# A nanobody against a DUF2087 domain-containing protein

The target was a DUF2087 domain-containing protein from Gammaproteobacteria.

Target sequence: MTALEEAEDLLRKLLRPGRLQGFPSHPDRRDTVLAVAAGALMRRHPYGEKEINELLIDWLKSVRARIDHVTLRRRMVDCGFLKRTRDGSRYLLNYGRVAGVLGDPAPRVDAGVILANARHRTTRT

Starting nanobody, numbered sequentially rather than by an antibody scheme: QVQLQESGGGLVQAGGSLRLSCAASGSTISFNPMGWYRQAPGKQREFVAISGITVTIYAGSVKGRFTISRDNAKNTVYLQMNSLEPEDTAVYYCNVNLLAREYWGQGTQVTVSA

All structures and binding effects described here were predicted by computation, not measured in a laboratory.

## CDR3 and the surface around target Y95 and R108

The first mutant combined I50→V in the binder's CDR2 with L99→I in CDR3. I50 had rested against target M42 and H45, and L99 against target Y95 and R108. Predicted binding deteriorated sharply, and the starting design remained the parent. No reliable binding geometry emerged to explain the cost of these conservative changes.

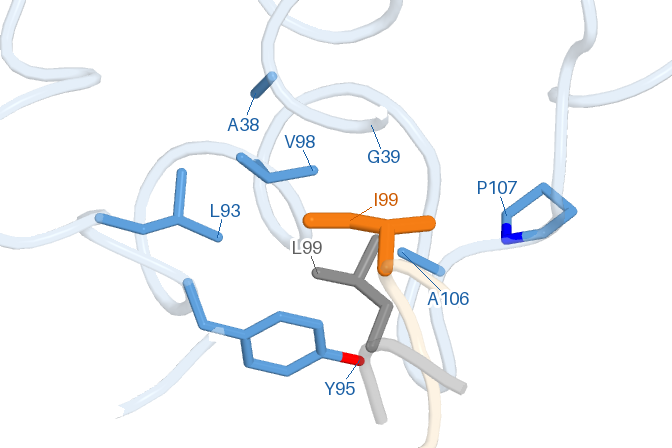
L99→I near target G39, Y95 and V98, with the old side chain gray, the new one orange and target residues blue. Here and below, any dashes link polar atoms that lie close in one sampled model; some don't hold up in repeat predictions, and the text doesn't count them.

L99→I recurred with I57→R and L98→G. I57 had touched target E51, E54 and L55, while L98 grazed target A106 and R108. Interaction was predicted to be strongly disfavoured. The binder could not be placed with confidence, so any pairing of arginine with the target's glutamates remained unknown.

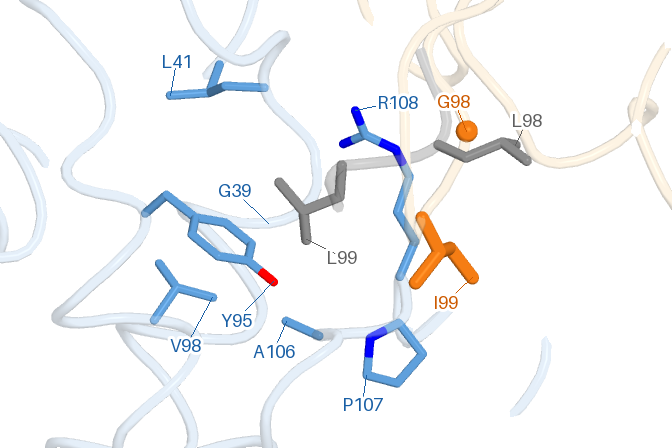
L99→I and L98→G, overlaid on the parent's pose near target Y95, A106 and R108.

L99→H came with T54→L, which replaced a threonine hydrogen-bonded to target D58. Against the parent, the computed outcome was strongly negative, with no dependable complex. Losing the threonine hydroxyl or putting a polar ring in place of leucine could each have contributed.

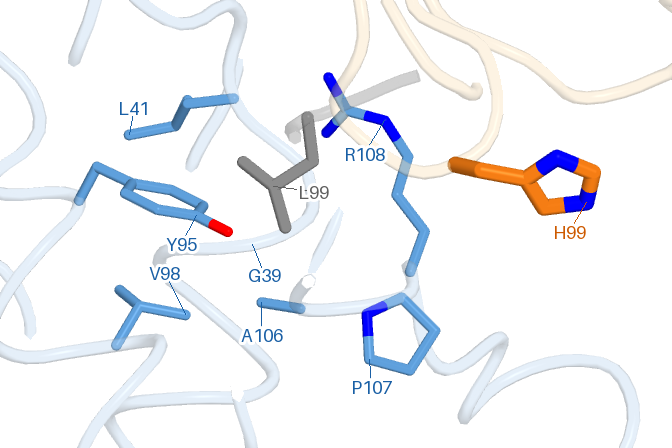
L99→H, overlaid on the parent's pose near target Y95, V98 and R108.

I57→L was paired with N97→Q. N97 had touched target M42 and hydrogen-bonded to target R108 and the R43 backbone. The modelled complex was looser than the parent's. L57 exchanged target E54 for Y47, while Q97 added packing against target R43 but lost one bond to R108, perhaps because its amide reached too far.

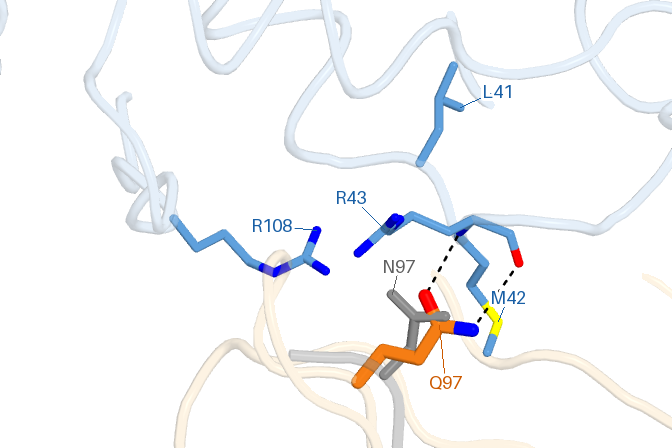
N97→Q beside target M42, R43 and R108.

Another mutant joined L99→I to A100→E. A100 had lain against target Y95 and P105, its backbone bonded to target R43. Predicted binding deteriorated greatly. E100 kept those contacts, while I99 touched target G39, Y95 and A106 but no longer R108. A charge on this largely nonpolar patch, or isoleucine's branch near the backbone, may have fitted poorly.

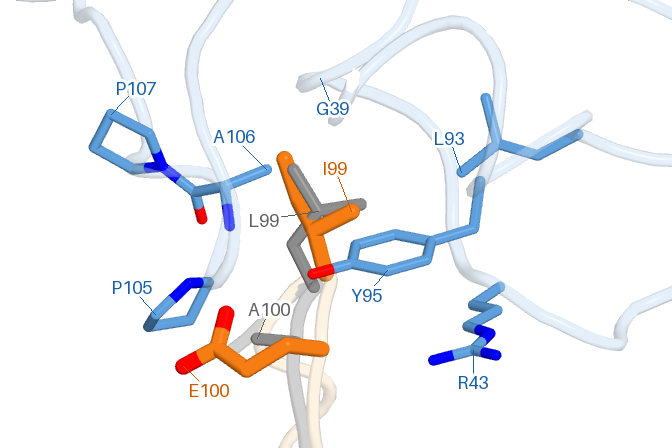
L99→I and A100→E near target G39, R43, Y95 and P105.

A100→G was combined with F31→N, which removed a CDR1 ring from target V113. Interaction was predicted to be favoured, and this mutant became the parent. The N31 backbone bonded to target R108, and G100 formed a backbone-to-backbone hydrogen bond with target A106. L99 gained target V98, and R101 gained target P105. Glycine's flexibility may have let CDR3 settle closer, although neither mutation was tested alone.

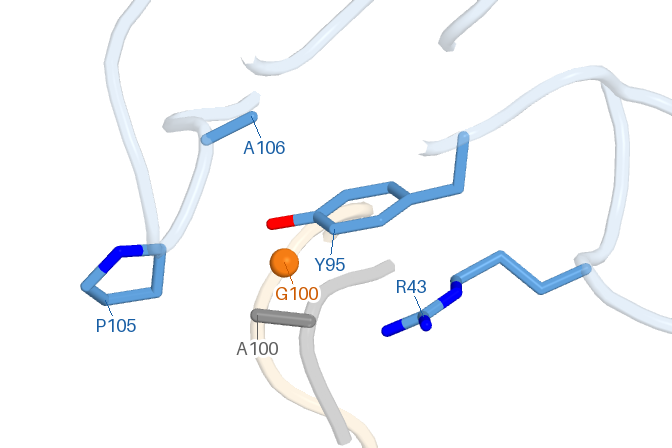
A100→G among target R43, Y95, P105 and A106.

G100→F then replaced that glycine, alongside S30→P at a position without steady target contact. The computed effect on binding was strongly negative. P30 remained unengaged and F100 met target Y95 and A106, but the backbone bond to A106 vanished, as did N31's bond to target R108. L99 lost target G39 and V98, suggesting that the ring had displaced its neighbour.

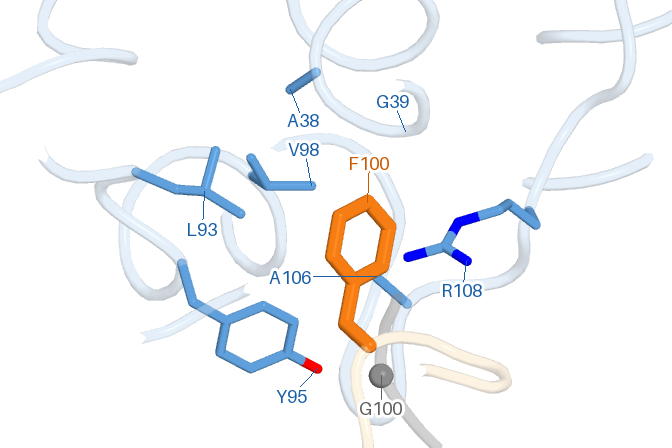
G100→F near target G39, Y95, V98 and A106.

## CDR2 and CDR3 on either side of target M42

M34→V, I57→L and N97→S were made together. M34 had grazed target M42, N97 had packed against it, and I57 had touched target E51 and L55. The modelled complex was about as tight as the parent's, so the parent was retained. V34 and S97 kept similar contacts, while L57 added target Y47 and L99 lost target V98, changes that may have cancelled.

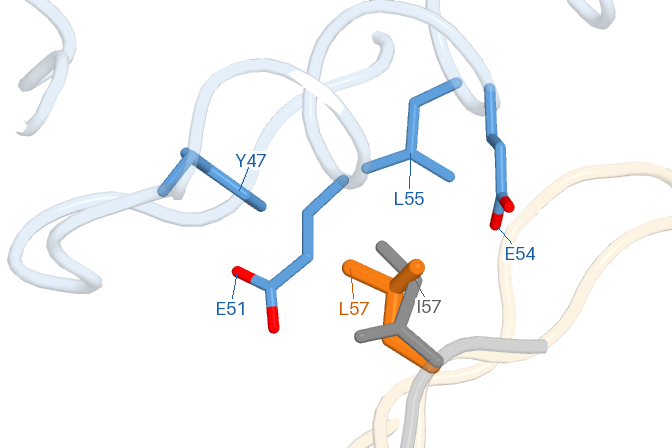
I57→L beside target Y47, E51, E54 and L55.

I57→L was next paired with N97→D, placing an acid where asparagine had touched target M42. Predicted binding deteriorated severely. D97 formed a salt bridge with target R108, but N31 lost its bond to that arginine, I53 left target D58, and L57 lacked the contact with target L55. Since the preceding mutant had tolerated L57, aspartate was the likelier cause, perhaps gaining one interaction at the expense of others.

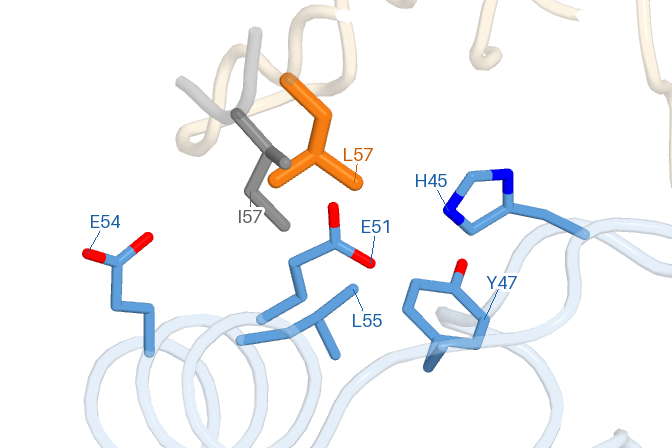
I57→L near target H45, Y47, E51 and L55.

N32→T, V55→I and L99→Q altered all three loops. N32 had hydrogen-bonded to target R108, V55 had engaged target D58, and L99 had nestled among target G39, V98 and A106 to R108. Interaction was predicted to be heavily disfavoured. T32 only brushed target R108, I55 touched target E54, L55 and D58 without valine's backbone bond, and Q99 scarcely reached target P105 and A106. Polar glutamine plausibly suited leucine's niche poorly, though the lost bonds may also have mattered.

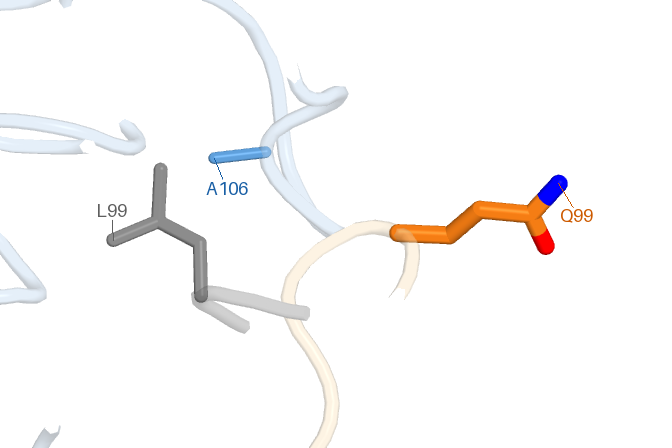
L99→Q near target A106, with the parent overlaid on the mutant's pose.

S30→Y and G100→Y replaced the unengaged serine and the glycine bonded to target A106. The computed outcome was negative for binding. Y30 found no steady partner, whereas Y100 spread across target G39, L93, Y95, V98, A106 and R108. As with phenylalanine, the backbone bond disappeared and L99 lost target G39 and V98, so the ring probably competed with leucine for space.

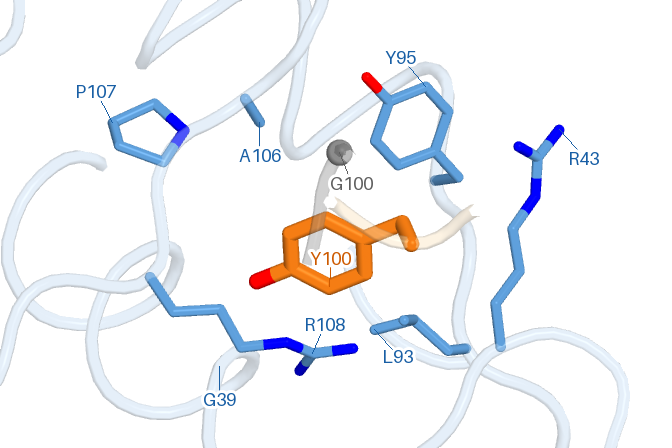
G100→Y among target G39, L93, Y95, A106 and R108.

I50→R and L99→D changed the isoleucine on target M42 and H45 and the leucine beside target G39 and V98. The complex was predicted to be far looser than the parent's. No trustworthy arrangement was found, but burying charges at two hydrophobic contacts would probably have been costly.

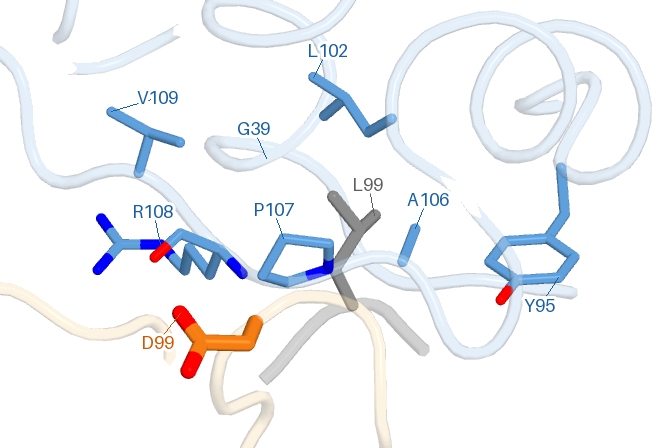
L99→D, overlaid on the parent's pose near target G39, A106 and R108.

M34→V returned with V55→A and N95→L. M34 and N95 had only skimmed target M42, while V55 lay against target D58. Predicted binding improved, and all three mutations were carried forward. V34 changed little, L95 packed against target M42, and A55 added target E54 while keeping its backbone bond to D58. N31 gained a hydrogen bond to target D110, although P33 and L99 lost target R108. Leucine plausibly suited methionine better than an amide had, but its share was not isolated.

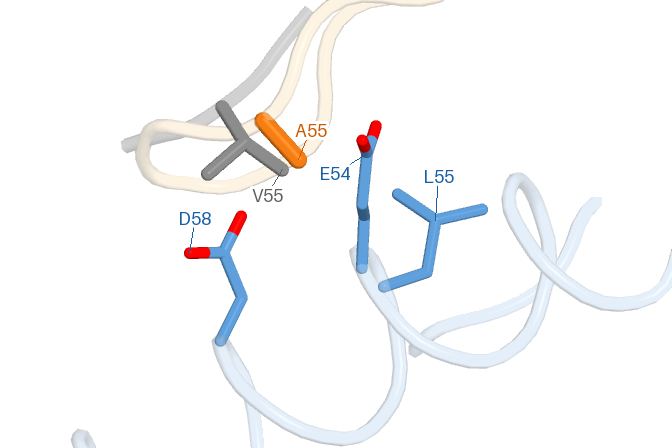
V55→A beside target E54, L55 and D58.

## The target's L41 to R43 loop and nearby contacts

N32→W, N97→F and R101→L followed. N32 had bonded to target R108, N97 had touched target M42 and bonded to the target's L41 backbone, and R101 had rested on target P105. Interaction was predicted to be strongly disfavoured. With no reliable complex to inspect, crowding by the new rings remained a conjecture.

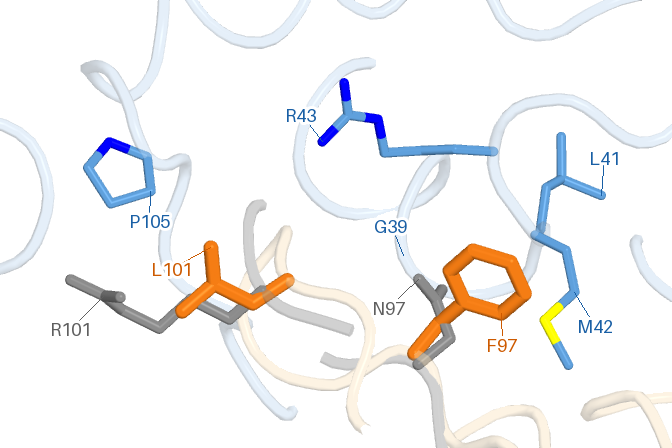
N97→F and R101→L, overlaid on the parent's pose near target L41, M42 and P105.

N32→P and N97→S replaced the same asparagines, which had bonded to target R108 and L41. The computed outcome was positive, making this mutant the parent. Both bonds disappeared, but P32 packed against target R108 and S97 stayed on target M42. A55, L98 and L99 gained target L55, R108 and P107, respectively. Proline may have stiffened CDR1 usefully; serine, already seen in a neutral mutant, may simply have been tolerated.

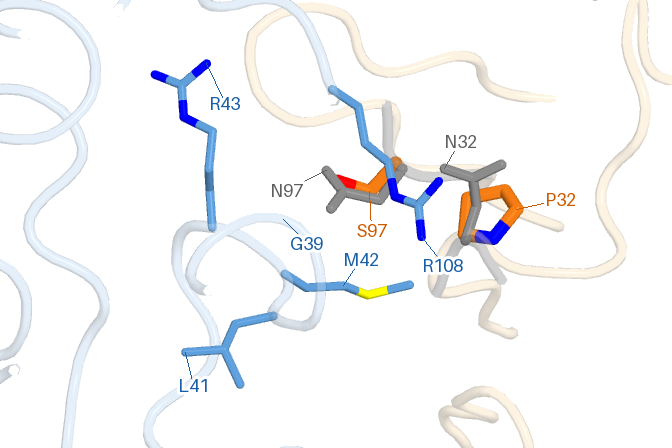
N97→S and N32→P near target L41, M42 and R108.

T54→I, L95→E and S97→G altered the threonine bonded to target D58 and two residues lying on target M42. The modelled complex was looser than the parent's, and the binder shifted. I54 kept only its backbone bond, E95 hardly reached target M42, and G97 bonded to the target's R43 backbone. The missing threonine hydroxyl and a charge beside methionine were both plausible costs.

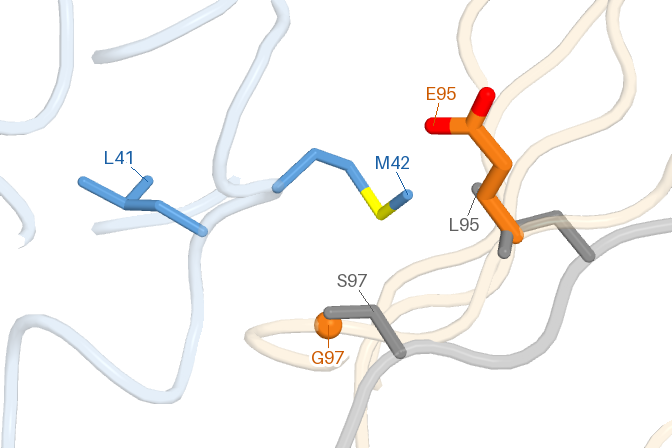
S97→G and L95→E beside target L41 and M42.

## The interface as a whole

The best design carried F31→N, N32→P, M34→V, V55→A, N95→L, N97→S and A100→G. Its interface was modelled with confidence, and its predicted binding was far better than the starting nanobody's.

Final sequence: QVQLQESGGGLVQAGGSLRLSCAASGSTISNPPVGWYRQAPGKQREFVAISGITATIYAGSVKGRFTISRDNAKNTVYLQMNSLEPEDTAVYYCLVSLLGREYWGQGTQVTVSA

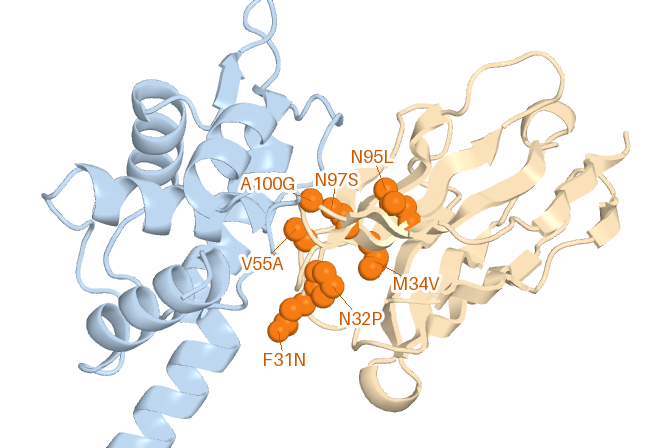
The final complex, with the target pale blue, the binder pale orange and side chains that differ from the start as orange spheres.

The predictions favoured a hydrophobic cover over target M42 and H45, supplied by binder P33, F47, I50 and L95, with a small neutral residue such as serine at 97. CDR2 held target D58 through the backbone of residues 53 to 55 and the T54 hydroxyl, while A55 and I57 lay along the same target helix. In CDR3, the preferred pair was leucine at 99, beside target G39 and V98, and glycine at 100, bonded to target A106. Binder N31, P32 and L98 engaged target R108, with N31 also bonding to target D110, and E102 formed a salt bridge with target R44.

The predictions argued against replacing L99, adding bulk at 97 or 100, or placing charges around target M42, although these changes always came with other mutations. A new salt bridge or a broad aromatic contact brought no predicted benefit when established backbone bonds and packing were lost alongside it.